# An antibody Fv against a Pseudonocardia RNA pseudouridine synthase

An arginine on a helix, with a glutamate, a valine and a histidine close by, marked the site examined on this RNA pseudouridine synthase from an unclassified Pseudonocardia. All structures and binding outcomes described here were computed, and none was measured.

Target sequence, possibly a single domain: MGDVATDSDLAEGEVPTLWDRMHAAGLSAERIAVHAEANAIALDGELVRDLDRPAPPVTRWHFVGR

Starting Fv: VH: DVHLQESGPGLVKPSQSLSLTCYVTGYSITYDEDDTWIRQFPGNKLEWMGYISRNGVTSYNPSLKNRISITRDTSKNQFFLKLNSVTAEDTASYYCAALFVEEDSLQYYWGQGTTLTVSS VL: QIVLTQSPAIMSASPGEKVTLTCSASSTGKDPSVYWYQQKPGSSPKLWIYSTSKLASGVPARFSGSGSGTSYSLTISSLEAEDGASYFCHQDSDGPQTFGGGTKLEIK

Predicted starting complex, target first:
Amino acid sequence: MGDVATDSDLAEGEVPTLWDRMHAAGLSAERIAVHAEANAIALDGELVRDLDRPAPPVTRWHFVGR
Amino acid sequence: DVHLQESGPGLVKPSQSLSLTCYVTGYSITYDEDDTWIRQFPGNKLEWMGYISRNGVTSYNPSLKNRISITRDTSKNQFFLKLNSVTAEDTASYYCAALFVEEDSLQYYWGQGTTLTVSS
Amino acid sequence: QIVLTQSPAIMSASPGEKVTLTCSASSTGKDPSVYWYQQKPGSSPKLWIYSTSKLASGVPARFSGSGSGTSYSLTISSLEAEDGASYFCHQDSDGPQTFGGGTKLEIK
């Protein structure tokens, strides 16, 4: 069943997920999971829990502070 | 602008403890993934000493086992190194460093460094 | 622990030349990648490349990084006088973090 894409294999025209962008920024999968569990990730000002959500390069993600 | 600055005694006698403070300005260290100490020996060799992670977990170089402690105080925006039972082999420049993500890219800022000499 | 080896320890090159610095790891980590730092005399190391191939902010486009497994390199496509510095590689994949011994790049 299906090919598995890597960060380096994002095809021309593919939209990265929020997870892809966080991982490509240098965060480990474990660290991404910690922020997700804390509900501490925002995309364009909206808190999101679904990290498989599309996050085109024009969008901005950030951690919300405690 | 992000700025890290180490502060410490400059000179320590053998068998005593070294205590260093990293003063951080320009942002809050609550956003750091790791707050790290690195030293550079005469001859320029770099050695990772250890870090304290965002969730408070410490990780230390085994070569420094039982001599090192790294802590932080987010209310002061500072983190700290304590190194016990120093010898002449601990003479080095000591750097603090902070790793975090900003604008989809990893940032790893280092302080200016402070020289510690261990001498009787 | 993973040992990073950089050779040669000192390299000389002229402006305009292509320069490649190497970093060899004693073993492959689980999710291997390296950092590179530039250090000029009297200054602290500065992050130059992370995740093997990503340029840090402000790093000129003539720099690139590549590699996988146990073999990594930093390449300068056309050397500039201001590129004279020591360059260190660094890994944090698994176990204690380690640095290479550095390569001092001297401009002729």
């Amino acid at each position: 069943m299906g090919d598995v894409a890597t960060d380096s294999d994002l095809a021309e025209g593919e939209v990265p997920t929020l997870w892809d962008r966080m991982h490509a920024a240098g965060l480990s999968a474990e660290r991404i999971a910690v922020h997700a569990e804390a509900n501490a990730i925002a995309l364009d000002g909206e808190l999101v829990r679904d990290l498989d959500r599309p996050a085109p390069p024009v969008t901005r993600w950030h951690f919300v502070g405690r | 602008d992000v700025h890290l600055q180490e502060s410490g005694p400059g000179l320590v006698k053998p068998s005593q403890s070294l205590s260093l403070t990293c003063y951080v300005t320009g942002y809050s260290i609550t956003y750091d993934e790791d707050d790290t100490w690195i030293r550079q020996f005469p001859g320029n060799k770099l050695e990772w000493m250890g870090y304290i992670s965002r969730n408070g977990v410490t990780s230390y170089n085994p070569s420094l086992k039982n001599r090192i402690s790294i802590t932080r105080d987010t209310s002061k925006n500072q983190f700290f190194l304590k190194l016990n039972s120093v010898t002449a082999e601990d003479t080095a420049s000591y750097y603090c460093a902070a790793l975090f993500v900003e604008e989809d890219s990893l940032q790893y800022y280092w302080g200016q460094g402070t020289t510690l000499t261990v001498s009787s | 622990q993973i040992v990073l080896t950089q050779s040669p320890a000192i390299m000389s090159a002229s402006p305009g030349e292509k320069v490649t610095l190497t970093c060899s790891a004693s073993s492959t980590g689980k999710d291997p990648s390296v950092y590179w730092y530039q250090q000029k005399p009297g200054s602290s190391p500065k992050l130059w490349i992370y995740s093997t191939s990503k340029l840090a902010s402000g790093v000129p486009a003539r720099f690139s990084g590549s590699g996988s497994g146990t073999s990594y390199s930093l390449t300068i496509s056309s050397l500039e006088a201001e590129d004279g510095a020591s360059y260190f590689c660094h890994q944090d994949s698994d176990g204690p973090q380690t640095f290479g011994g550095g390569t001092k790049l001297e401009i002729k």

Numbering is sequential along each chain. Binder residues are labelled heavy or light, and unlabelled residues belong to the target. Each candidate was made from, and compared with, the best design so far, called the template.

## The heavy-chain loops

Introduced into the starting Fv, heavy Tyr31→Trp/Asp104→Gly with light Tyr50→Asp/Ser51→Pro was a predicted setback for binding. Neither design could be placed reliably on the target, so contacts offered no explanation.

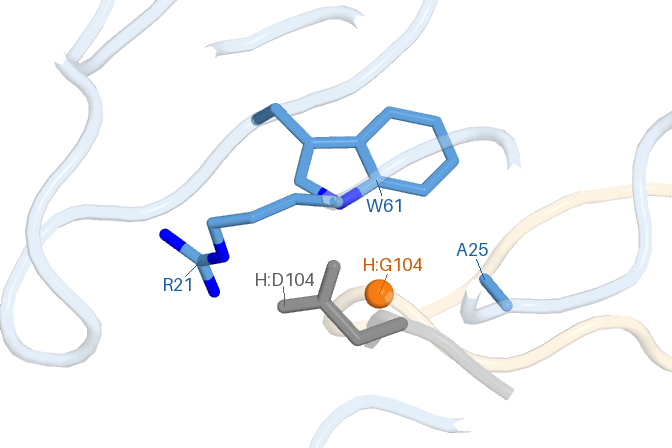
Heavy Asp104→Gly is shown with the old side chain gray, the new residue orange and target Arg21, Ala25 and Trp61 blue. Throughout, dashed lines are the polar contacts of just the one model drawn; the description keeps to bonds found in a majority of the models.

Heavy Glu33→Asp/Arg54→Tyr yielded a binder expected to grip the target about as firmly as the template. Whereas the template had no dependable pose, heavy Asp33 formed a salt bridge with Arg31, hydrogen-bonded to His35 and lay against Phe63. Heavy Tyr54 also bonded to His35 and packed against it, Ala40, Phe63 and Val64. These plausible contacts brought no clear advantage, and the mutations were not kept.

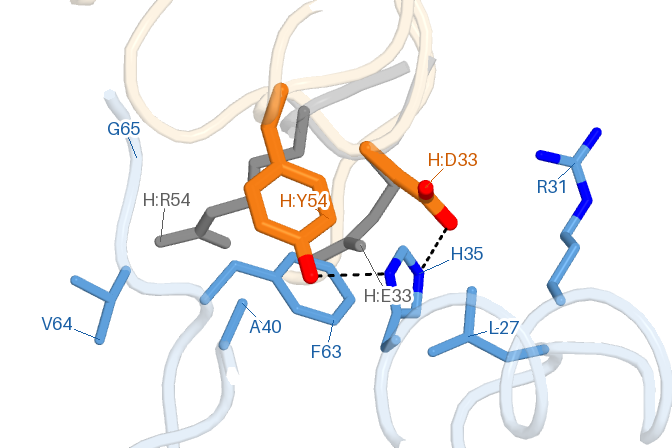
Heavy Glu33→Asp/Arg54→Tyr is shown with Arg31, His35, Phe63 and Val64, the old binder overlaid on the new pose.

Due to heavy Asp104→Glu, the modelled interaction was reinforced. In place of an uncertain pose, heavy Glu104 formed a salt bridge with Arg21 and both hydrogen-bonded to and rested on Trp61. The charge was unchanged, so the extra methylene probably supplied the necessary reach. This candidate became the template.

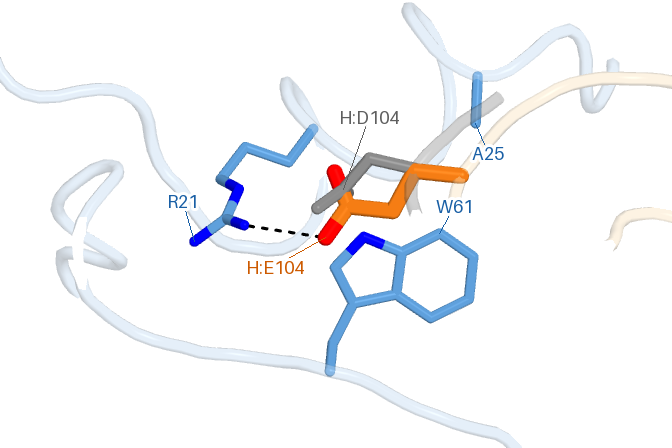
Heavy Asp104→Glu is shown with Arg21, Ala25 and Trp61.

In this new template, heavy Glu104→Gln was a setback for predicted binding. The amide kept the Trp61 contacts but met Arg21 through a hydrogen bond instead of a salt bridge. Since the two side chains are similar in length, the position appeared to need negative charge as well as reach, and glutamate stayed.

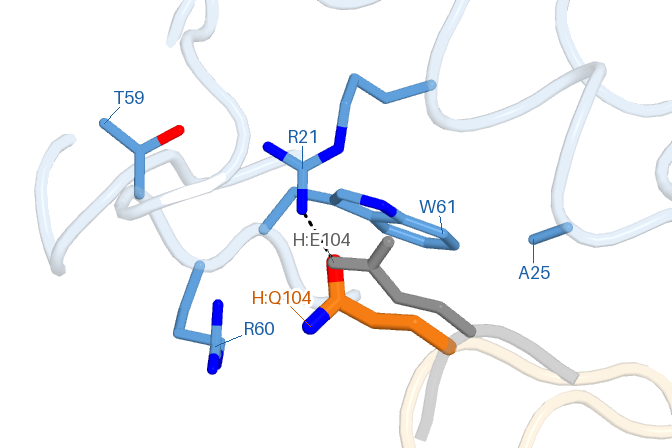
Heavy Glu104→Gln is shown with Arg21, Arg60 and Trp61.

## Around the Arg31 helix

Light Pro32→Asp/Gln97→Glu yielded a binder predicted to hold the target more firmly. Neither original residue had made a lasting contact. Light Asp32 still made none, but light Glu97 formed a salt bridge with Arg31. The pose shifted: heavy Glu33 left Leu27 and His35, while heavy Asp32 met Phe63, heavy Val101 met Ala25 and light Asp31 met Ser28. The new charge pair was a plausible contributor, although neither mutation was tested alone. Both were carried forward.

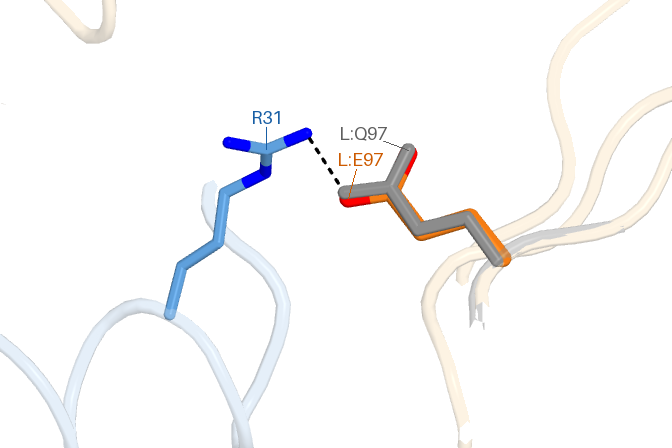
Light Gln97→Glu is shown with Arg31, the old binder overlaid on the new pose.

With heavy Ser53→Ile, the computed strength of the interaction was essentially undisturbed. Serine had only grazed His35, whereas isoleucine packed against Val34 and His35. Heavy Tyr51 reached Arg31 and heavy Glu33 engaged His35 and Phe63, but heavy Asp32 left Phe63 and light Asp31 left Ser28. Gains and losses may have cancelled, and the template was retained.

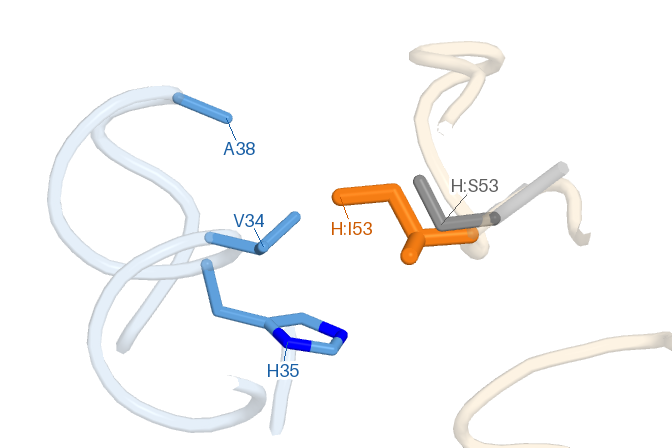
Heavy Ser53→Ile is shown with Val34, His35 and Ala38.

Introduced together, heavy Asp32→Ser/Asp35→Leu/Ser105→Thr and light Asp94→Ser set predicted binding back. Heavy residue 32 lost Phe63, heavy 35 remained out of contact and heavy 105 still only brushed Ala25. Light Ser94 removed a like charge beside Glu30, and heavy Glu33 and heavy Arg54 picked up Phe63. Any benefit was perhaps outweighed by lost packing, including heavy Val101 on Ala25 and light Asp31 on Ser28.

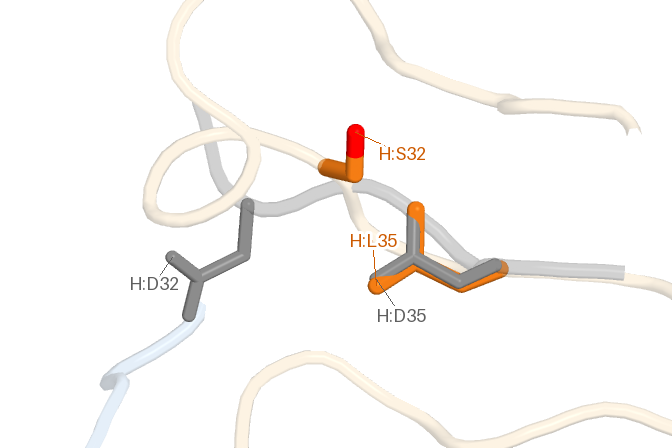
Heavy Asp32→Ser/Asp35→Leu is shown with the old binder overlaid on the new pose and no target residue near enough to draw.

## The Ala25–Glu30 stretch and its surroundings

Heavy Tyr31→Asp with light Lys30→Asp gave a binder expected to grip far less firmly. Heavy residue 31 had no stable contact in either form, while light residue 30 lost its marginal contact with Glu30. The pose moved, returning heavy Glu33 to Leu27 and His35 at the expense of packing on Phe63, Ala25 and Ser28. Repulsion between the new light-chain acid and Glu30 was one possible cause.

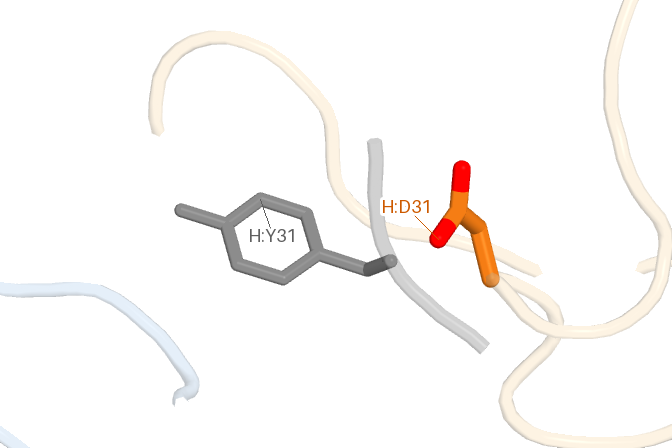
Heavy Tyr31→Asp is shown with the old binder overlaid on the new pose and no target residue within drawing range.

Due to light Ser33→Ala, the modelled interaction was undermined. Serine had rested against Ser28, and alanine did not. The binder shifted, breaking the hydrogen bond from the light Asp92 backbone to Ser28 and separating heavy Asp32 from Phe63 and heavy Val101 from Ala25. Heavy Glu33 settled on Leu27, Arg31 and His35. The small hydroxyl group therefore seemed to help hold the template's pose.

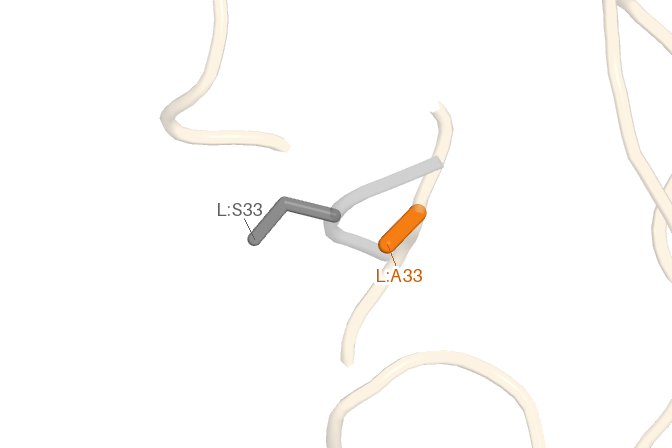
Light Ser33→Ala is shown with the old binder overlaid on the new pose and no target residue close enough to appear.

Placed in the template, heavy Tyr31→Phe with light Tyr50→Trp was a computed setback for binding. Heavy residue 31 again stayed off the target. At light 50, a framework position, the larger ring extended the existing Gly26 contact to Ala25. Heavy Tyr51 and heavy Arg54 also gained packing, but light Ser33 lost Ser28, a loss that may have mattered more than the added surface.

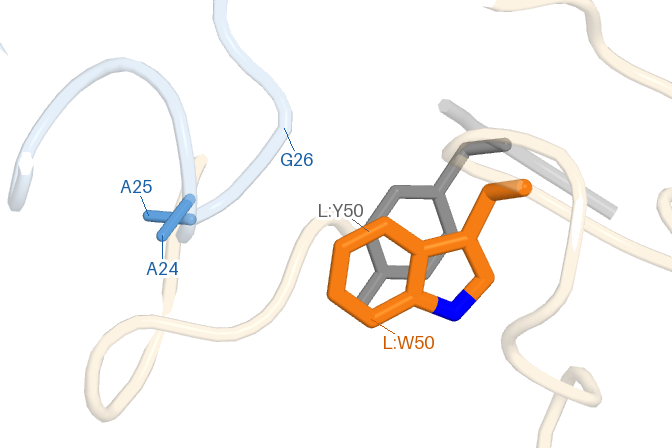
Light Tyr50→Trp is shown with Ala24, Ala25 and Gly26.

## The centre and rim of the site

Heavy Asp34→Arg/Asn55→Ile with light Tyr50→Ile/Gly95→Phe yielded a far weaker predicted grip. In the template, heavy Asp34 had paired with Arg31 and bonded to His35, and heavy Asn55 had skimmed the rim around Ala40 and Val64. Light Tyr50 had covered Gly26, and the light Gly95 backbone had bonded to Glu30. The candidate had no reliable pose. An arginine facing Arg31 was a likely liability, though the other mutations could have contributed.

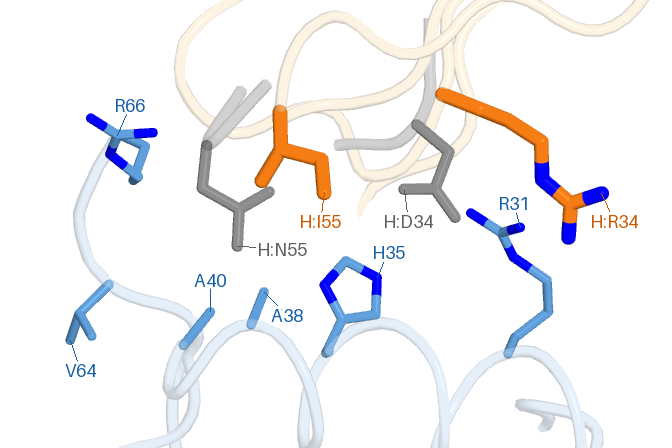
Heavy Asp34→Arg/Asn55→Ile is shown with Arg31, His35, Ala40 and Val64.

Owing to heavy Ser105→Trp with light Tyr35→Gln, the computed interaction was severely undermined. Heavy Ser105 had brushed Ala25, and light Tyr35 had brushed Gly26 and Arg31, but neither replacement kept a steady contact. In the shifted pose, heavy Val101 exchanged Ala25 and Leu27 for Phe63. The original residues may have supported the fit of the loops despite touching the target so little.

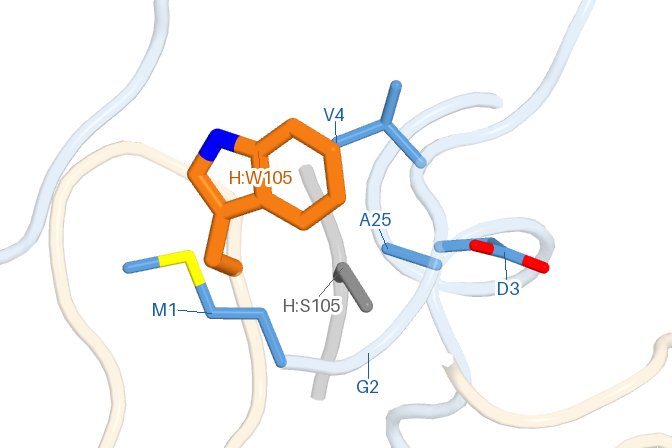
Heavy Ser105→Trp is shown with Ala25 and target residues Met1 to Val4.

## Heavy CDR2 and the Val34–Val64 surface

Introduced into the template, heavy Asp32→Phe/Asn55→Asp was a large setback for predicted binding. Although aromatic, heavy Phe32 lost the contact that aspartate had made with Phe63. Heavy Asp55 moved from the rim onto Val34 as the pose shifted, and contacts with Ala25 and Ser28 were lost again. The effects of the two mutations could not be separated.

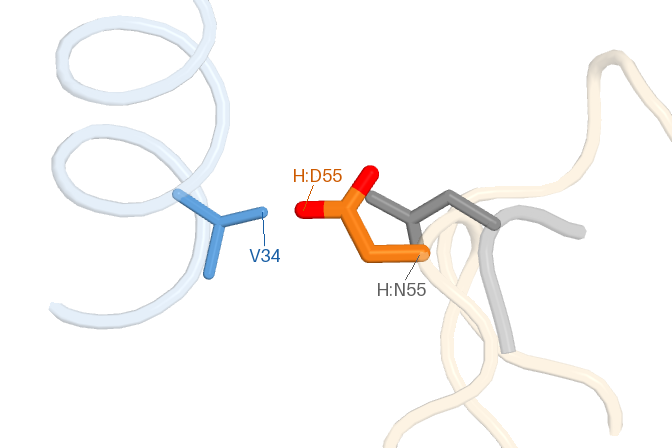
Heavy Asn55→Asp is shown with Val34, the old binder overlaid on the new pose.

Heavy Asn55→Ala yielded a binder modelled to grip more firmly than the template. Asparagine had grazed His35, Ala38, Ala40, Val64 and Arg66, and alanine just as lightly touched Ala38, Ala40, Val64 and Gly65. The contacts did not explain the gain, although a small nonpolar group may suit this largely nonpolar rim better than an amide without a partner. The mutation was kept.

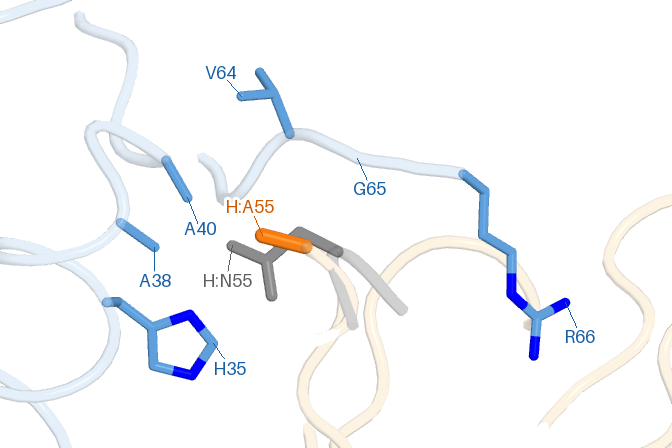
Heavy Asn55→Ala is shown with His35, Ala38, Ala40 and Val64 to Arg66.

Due to heavy Ser53→Ile/Ser59→Val/Glu103→Gly/Tyr108→Ile, the predicted interaction was reinforced. Heavy Ile53 turned glancing contacts into packing on Val34 and His35, heavy Val59 newly reached Val34, and heavy Tyr51 settled against Arg31. Heavy residues 103 and 108 had no stable contact before or after. Heavy Ile53 alone had been neutral in an earlier template, so joint coverage of Val34 may have helped, but indirect effects of the CDR3 mutations could not be excluded. All four were kept.

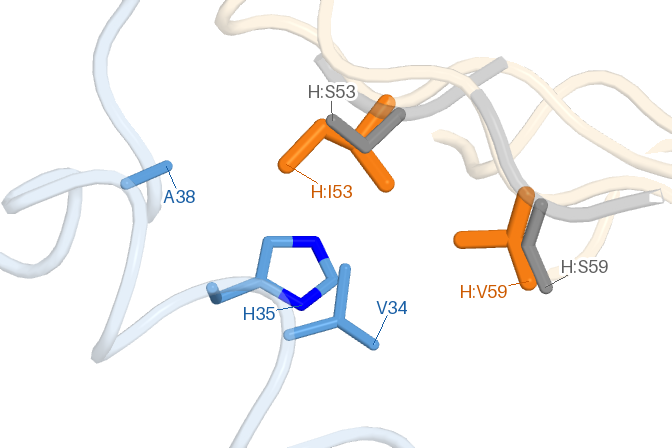
Heavy Ser53→Ile/Ser59→Val is shown with Val34, His35 and Ala38.

## The whole interface

That last candidate was the best overall, with a confidently modelled interface and far better predicted binding than the starting Fv. It carried heavy Ser53→Ile/Asn55→Ala/Ser59→Val/Glu103→Gly/Asp104→Glu/Tyr108→Ile and light Pro32→Asp/Gln97→Glu.

Final Fv: VH: DVHLQESGPGLVKPSQSLSLTCYVTGYSITYDEDDTWIRQFPGNKLEWMGYIIRAGVTVYNPSLKNRISITRDTSKNQFFLKLNSVTAEDTASYYCAALFVEGESLQIYWGQGTTLTVSS VL: QIVLTQSPAIMSASPGEKVTLTCSASSTGKDDSVYWYQQKPGSSPKLWIYSTSKLASGVPARFSGSGSGTSYSLTISSLEAEDGASYFCHQDSDGPETFGGGTKLEIK

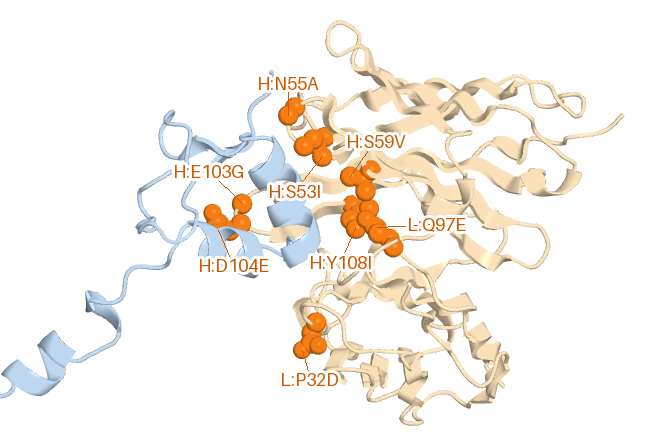
The final complex is shown with the target pale blue, the binder pale orange and side chains that differ from the start as orange spheres.

The predictions favored acids facing the target's Arg31 and Arg21. Heavy Asp34, light Asp92 and light Glu97 paired with Arg31, while heavy Tyr51 and heavy Leu99 packed against it. Arg21 was best served at heavy 104 by glutamate, which combined length with charge. Conversely, the acidic Glu30 paired with light Lys30 and bonded to the light Gly95 backbone.

Around these charges, the models favored branched nonpolar residues at heavy 53 and 59 over Val34, alanine at heavy 55, and heavy Val101 against Ala25, Leu27 and Trp61. Ser28 was held by the small polar residues light Asp31, light Ser33 and light Asp92.

The predictions argued against neutralizing heavy 104 or removing the hydroxyl at light 33. Less certainly, because these were tested only in combinations, they disfavored charge reversal at heavy 34 or light 30, large aromatics at heavy 32, heavy 105 or light 95, and replacement of light Tyr50. Candidates whose pose shifted at the cost of the Ala25 and Ser28 contacts were consistently predicted to bind worse.